# Minibinder variants against a Nocardioidaceae DUF2461 domain-containing protein

Target, the DUF2461 domain-containing protein: MDNTKSFWEAHKQVWTDAVKTPMTALTDALAEEFGTPKVFRPYRDVRFAKDKTPYKTHQGAFVAAGPSCGWYVEISARGVRTGGGFYEASGANLARVRESIANEATGKQLQAILAKLEKAGFEIGGETLKTAPRGYDAAHPRIALLRHKSITVGHPIGFDKVIHTPALLDVVRKDWRALKPLVEWVSDRLD

Starting binder: GDEEEISKEEIIAEFKIYINSFFILLSVFPKSNDKELPKYLKASFNDLQEFYKKFGGGEFKELNDLFSEAAEAFEEALKRKRR

Predicted complex (target, then binder):
């Protein structure tokens, strides 16, 4: 049996087409509703090489709704993960998002959006500061959200039996529709 | 450097992403007017089949079960398209 690294390198092009073409087809099917996709190059996650994890290969795609925000979908050995949110942004855009989080009406709106997503099985994440951002009171009712530098909301559908059915496109579409209030809330605050 | 053989854990992990990618195509296939999708779906299944021929069979139950699942789904998808 030839299962060496040289065998996998020799089949690299076949492997790339086998994961990239399906992702392109999926996001093309969603493009009329959500926008033009960016399909990333497939990558192996070498940061896990020290622990020899079996989940090295990833294929993802992203649809931008504005600067630093949009939807994503990813396929790996762990299954399917969908998501969306607000990622790496300029200081000005982060400040605008924080102003809206601090504001009573728009901040409570975001809380309600995130609470609904959590109930639907999404995980709220993102990079956070350890303390209150400058200009905001540590006792602010939404201080935990204000500490966010990004808001990444993901649904690790995983290796669920539903992804091995003809309904998988519809599952991704349903998740992206569920994320739309968040994506729109964020994009309305960005340049 | 000298490469060690890939473990069964690494083999199944690679197979899983091909399986998941095949099911992506299978889910788009009936809902798209793209005339290339039948070709892509067949090519994707051929890739699974060649992977299975290389690494499957015998005692590799998880890989064997996943391949069987994909083969069944592929046959069902083709039957629906022909109706």
């Amino acid at each position: 049996m030839d299962n060496t690294k040289s065998f996998w390198e020799a089949h690299k092009q076949v492997w790339t087409d086998a994961v990239k073409t399906p992702m392109t087809a999926l996001t093309d099917a969603l493009a009329e509703e959500f926008g033009t996709p960016k399909v990333f190059r497939p990558y192996r996650d070498v940061r896990f090489a020290k622990d020899k994890t079996p989940y090295k290969t990833h294929q993802g795609a992203f649809v931008a709704a504005g600067p630093s925000c949009g939807w994503y979908v990813e396929i790996s050995a762990r299954g399917v993960r969908t998501g969306g949110g607000f990622y790496e942004a300029s200081g000005a855009n982060l400040a605008r998002v924080r102003e809206s989080i601090a504001n009573e009406a728009t901040g409570k709106q975001l809380q309600a959006i995130l609470a609904k997503l959590e109930k639907a099985g999404f995980e709220i994440g993102g990079e956070t500061l350890k303390t209150a951002p400058r200009g905001y009171d540590a006792a602010h009712p939404r201080i935990a959200l204000l500490r966010h530098k990004s808001i990444t909301v993901g649904h690790p559908i995983g290796f669920d039996k539903v992804i091995h059915t003809p309904a998988l496109l519809d599952v991704v579409r349903k998740d992206w529709r569920a994320l739309k209030p968040l994506v729109e809330w964020v994009s309305d605050r960005l340049d | 450097g000298d490469e060690e053989e890939i473990s069964k854990e690494e083999i199944i992990a690679e197979f899983k992403i091909y399986i998941n990618s095949f099911f992506i195509l299978l889910s788009v296939f009936p809902k798209s007017n793209d005339k290339e999708l039948p070709k892509y779906l067949k090519a994707s299944f051929n890739d699974l089949q060649e992977f299975y021929k290389k690494f499957g069979g015998g005692e590799f139950k998880e890989l064997n079960d996943l391949f069987s699942e994909a083969a069944e789904a592929f046959e069902e998808a083709l039957k629906r398209k022909r109706r």

All structures and binding outcomes here were computed by a predictive model, not measured.

## Variant 1

The binder swaps I19W, S27D, F51M and R80Y were predicted to be severely damaging relative to the starting design, the first baseline. No reliable pose emerged. In the baseline, first-helix S27 sat against target P166, L168 and L169 and hydrogen-bonded to the L169 backbone. A charge may fit poorly there, though I19's contact with target H164 or F51's with target W8 could also have suffered.

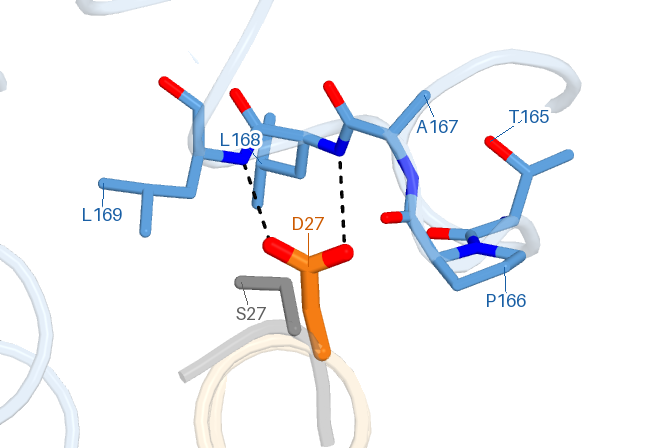
S27D beside target residues T165 to L169, with the old side chain gray, the new one orange and the target blue. Only one of the repeated predictions is pictured each time, with dashes for its possible hydrogen bonds; the discussion ignores those that don't recur across predictions.

## Variant 2

S27Q with K54H ranked far worse, and the model could not place the binder with confidence. Glutamine can hydrogen-bond but may be too long for serine's niche. Second-helix K54, which had touched target D2 and F7, was another possible cause.

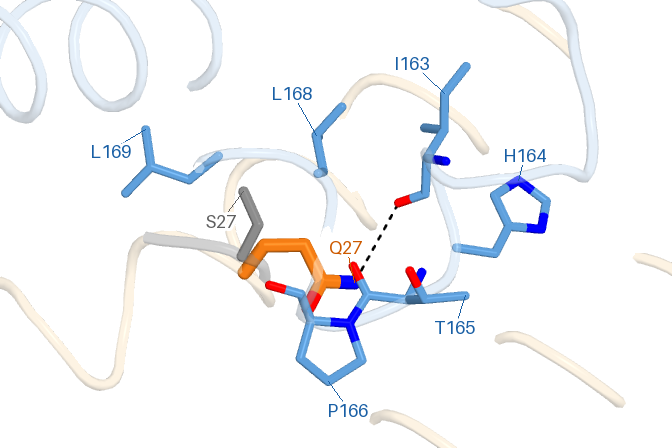
S27Q near target P166, L168 and L169.

## Variant 3

Predicted affinity was lower with N20M, S21M, K31E and R80K. Both methionines found hydrophobic packing, but M20 gave up asparagine's hydrogen bonds to target H164 and the S76 backbone. Loop residue E31 traded a salt bridge with target D170 for one with R173, leaving it near D170's like charge. The added packing apparently did not repay these losses.

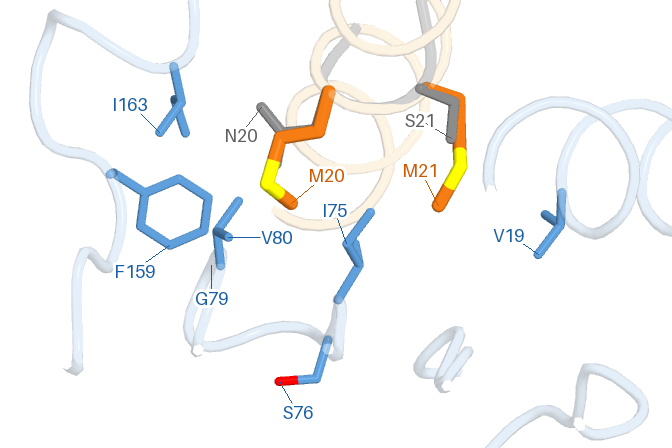
N20M and S21M near target V19, I75, V80 and F159.

## Variant 4

I24L and F55R made the binder much less likely to bind, by the model, which found no convincing pose. I24 had packed against target P22, L26 and I75, and F55 against target N3, F7 and W8. Altered branching at the first site or a charge among the aromatics at the second could have been responsible.

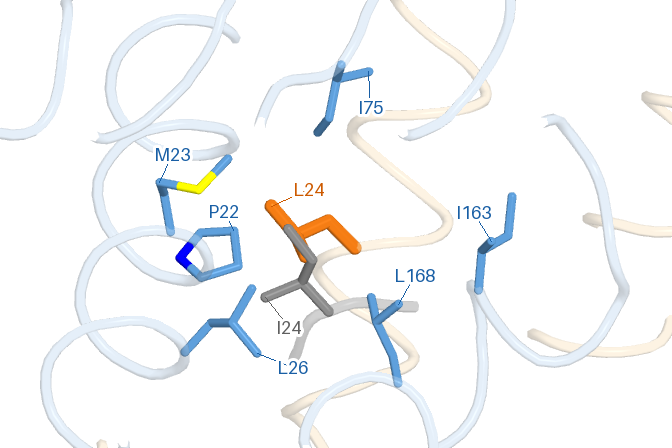
I24L among target P22, L26 and I75.

## Variant 5

S27A with R80A was predicted to impair binding sharply, leaving no dependable pose. Binder R80 had no lasting target contact, so suspicion fell on position 27. Alanine fits wherever serine does but lacks its hydroxyl, suggesting that the hydrogen bond to the target L169 backbone mattered.

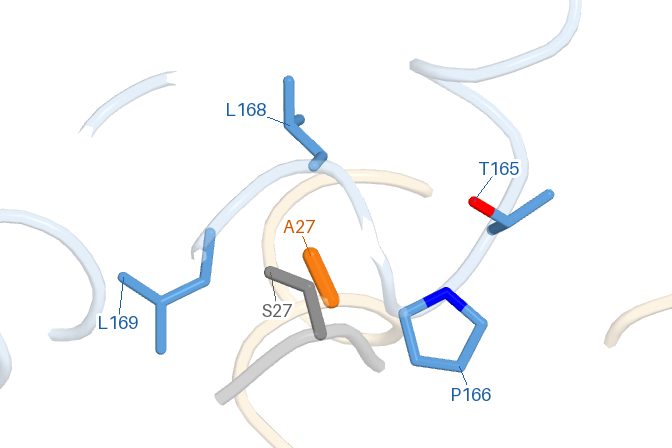
S27A beside target P166, L168 and L169.

## Variant 6

Combining I6W, K16Y, Y18L and V28F ranked far below the baseline, with the pose unresolved. Binder I6 had lain against target N3, T4 and W8, K16 against A77 and F159, Y18 against W15 and A18, and V28 against A25 and L26. The new rings may have crowded these sites.

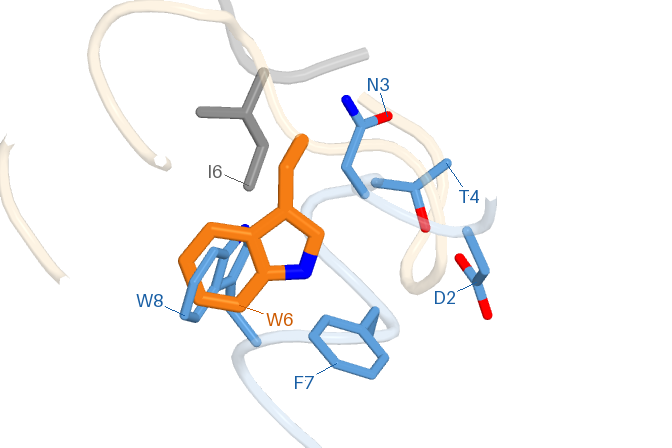
I6W, laid onto the baseline's pose, near target N3, T4 and W8.

## Variant 7

With E3P, E5L, K16E and K31R, predicted affinity was much lower and the pose uncertain. Arginine could in principle have kept K31's salt bridge to target D170, whereas K16E reversed a charge beside target A77 and F159. The contacts singled out no cause.

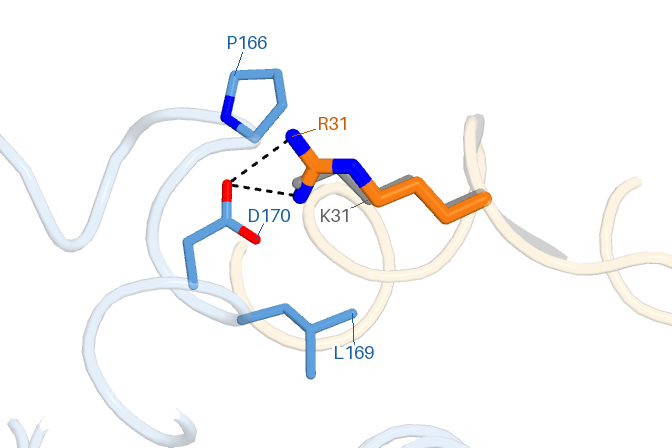
K31R near target L169 and D170.

## Variant 8

E5Y and Y18F ranked worse. Binder Y5 still touched target N3. F18 kept its packing on target W15 and A18 and added V19, but without a hydroxyl it lost the hydrogen bond to W15. Binder L26 also left target P166, so no single loss clearly accounted for the result.

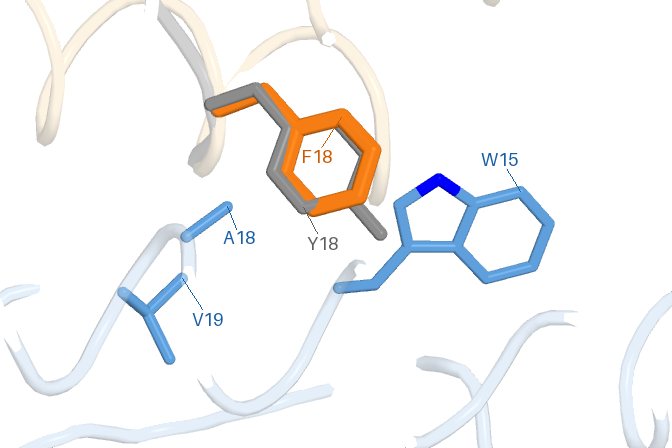
Y18F beside target W15, A18 and V19.

## Variant 9

S21I plus L26Y was predicted to be highly damaging, and no trustworthy complex formed. Binder S21 had rested on target P22, and binder L26 on target P166. Larger side chains against these rigid prolines may have held the first helix away from the surface.

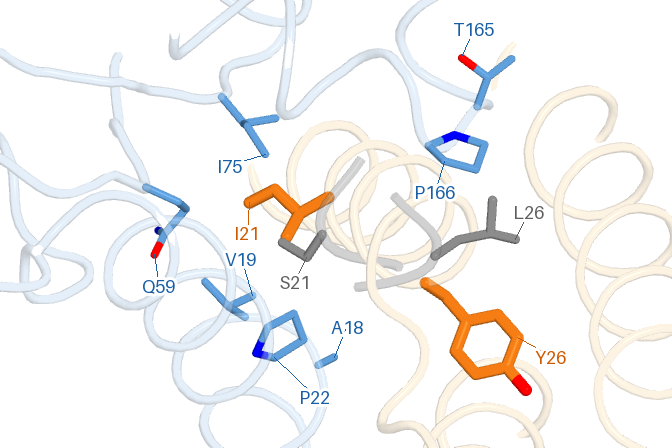
S21I and L26Y near target P22 and P166.

## Variant 10

I17L, I24M, Y40Q and D47A were together predicted to improve binding, and became the baseline. M24 kept isoleucine's partners and also reached target M23 and L168, plausibly because a long, flexible side chain suits this hydrophobic hollow. L17 added target T57 to V19, I75 and S76. On the second helix, Q40 stayed on target T21, while A47 shed a charge and packed against target W15. The gain belonged to the set, and came despite binder Y18 losing its hydrogen bond to W15.

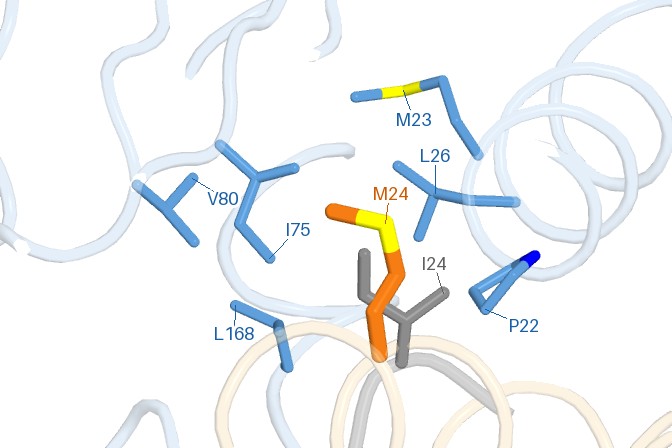
I24M among target P22, M23, L26, I75 and L168.

## Variant 11

E4R with Y18R was predicted to be tolerated, ranking about level, and was not carried forward. Binder Y18 had packed on target W8, W15 and V19, whereas arginine only grazed that helix. R4 gained a backbone hydrogen bond to target T4. Either the effects offset each other or the ring was dispensable in this baseline.

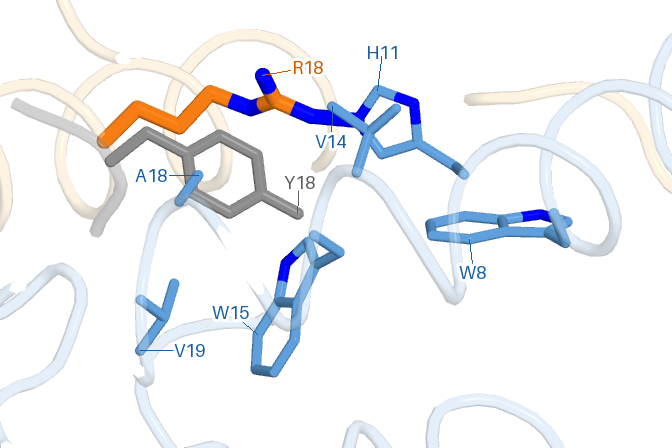
Y18R near target W8, W15 and V19.

## Variant 12

By the model, E5K and V28Y left the binder far less likely to bind. Position 5, in the N-terminal loop, had hardly any target contact before or after. Y28 abandoned valine's seat on target A25 and L26 for A29 and L169, suggesting that a ring was too large for the original site.

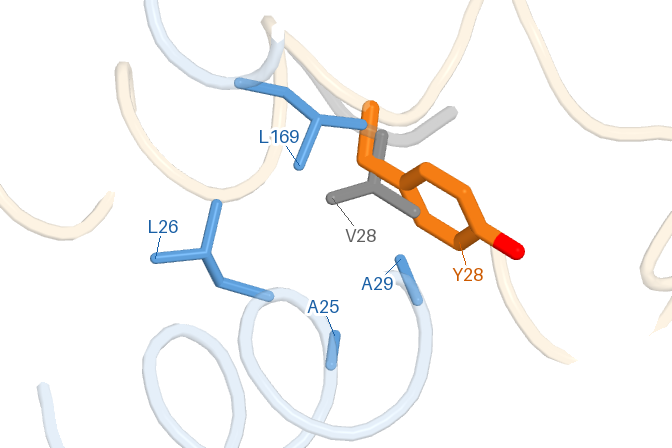
V28Y near target A25, L26, A29 and L169.

## Variant 13

E4R, L17E, F23L and L25Q ranked far worse and yielded no credible pose. L17E put a charge where leucine had covered target V19 and I75, a likely burial penalty. The other first-helix swaps removed F23's ring from target H164 and made L25's contact with target P22 polar.

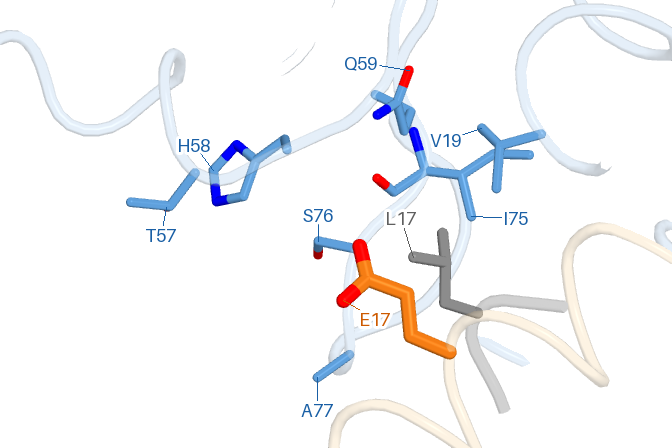
L17E near target V19, T57, I75 and S76.

## Variant 14

A large drop in predicted affinity followed E4K, E14D, F23L and M24F, with no settled pose. Binder E4 and E14 had only brushed the target, making the other swaps likelier causes. A rigid ring may not fit M24's hollow between target P22, L26 and I75, and F23 again lost its aromatic face beside target H164.

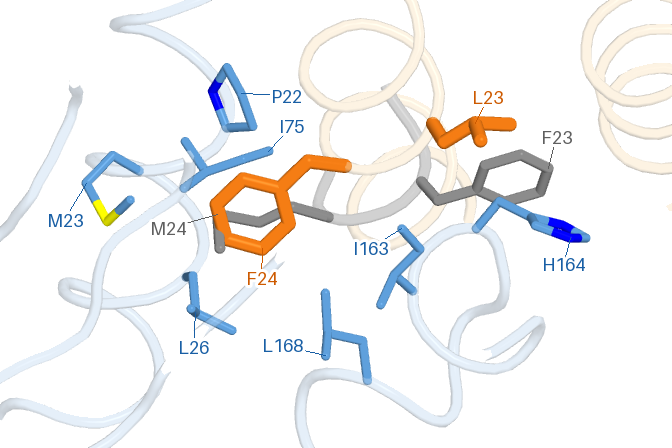
M24F and F23L near target L26, I75, H164 and L168.

## Variant 15

E4N and E5G were predicted to be advantageous, and this variant became the baseline. The glutamates had only skimmed the target's N-terminus, and neither replacement held a contact. Elsewhere, binder N20 gained a hydrogen bond to the target A77 backbone, while binder A43 and A47 met target D17 and A18. A less acidic, more flexible tail may have helped indirectly, but local contacts did not explain the gain.

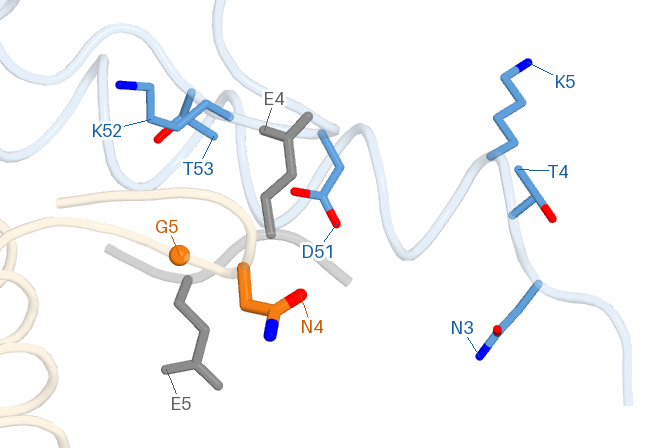
E4N and E5G near target N3, T4 and K5.

## Variant 16

L25M with V28I ranked worse. M25 extended from target P22 to T21 and A25, and I28 retained target A25 and L26. However, binder S27 lost its packing on target L169, so the added bulk may have nudged this end of the helix out of place.

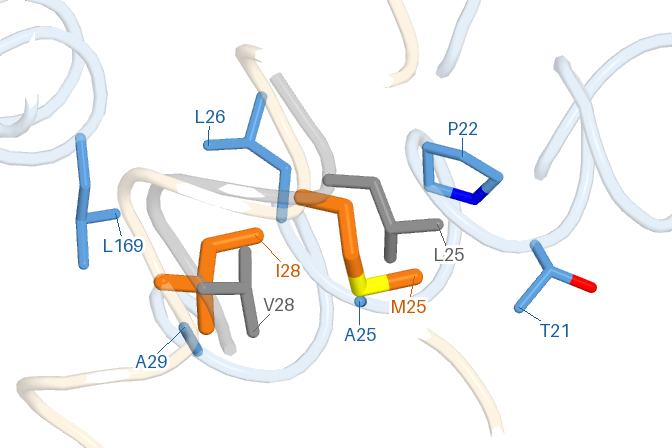
V28I and L25M near target T21, P22, A25 and L26.

## What the predictions favor

Variant 15 was best overall, with a confidently modelled interface. It carried E4N, E5G, I17L, I24M, Y40Q and D47A.

Final binder: GDENGISKEEIIAEFKLYINSFFMLLSVFPKSNDKELPKQLKASFNALQEFYKKFGGGEFKELNDLFSEAAEAFEEALKRKRR

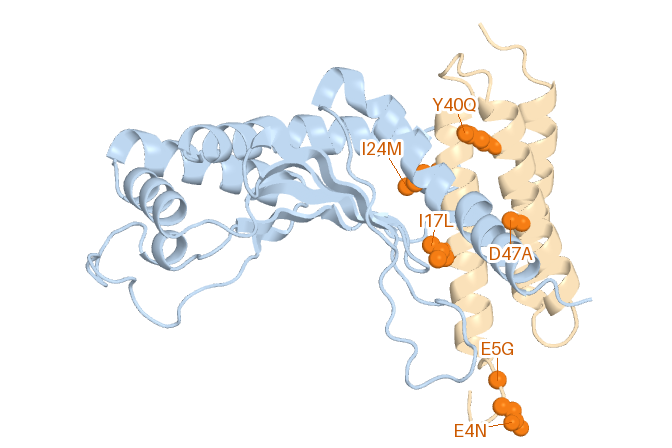
The final complex, with the target pale blue, the binder pale orange and side chains changed from the start as orange spheres.

The binder's first helix carried most of the interface. The predictions favor aliphatic side chains along it: leucine at 17 against target V19 and I75, methionine at 24 among target P22, M23, L26, I75 and L168, and compact valine at 28 on target A25 and L26. They also favor binder N20 bonding to target H164 and the S76 and A77 backbone, binder S27 bonding to the target L169 backbone, and binder K31 pairing with target D170. Binder F23 beside target H164 and a small residue at 21 against target P22 appear worth keeping.

The models argue against replacing S27 or N20, burying charge at 17, or placing rings at 24 or 28. Because every variant combined swaps, these preferences remain inferences. Extra contact alone did not raise predicted affinity: the poorer variants that kept a pose often gained packing while losing an existing hydrogen bond or close fit.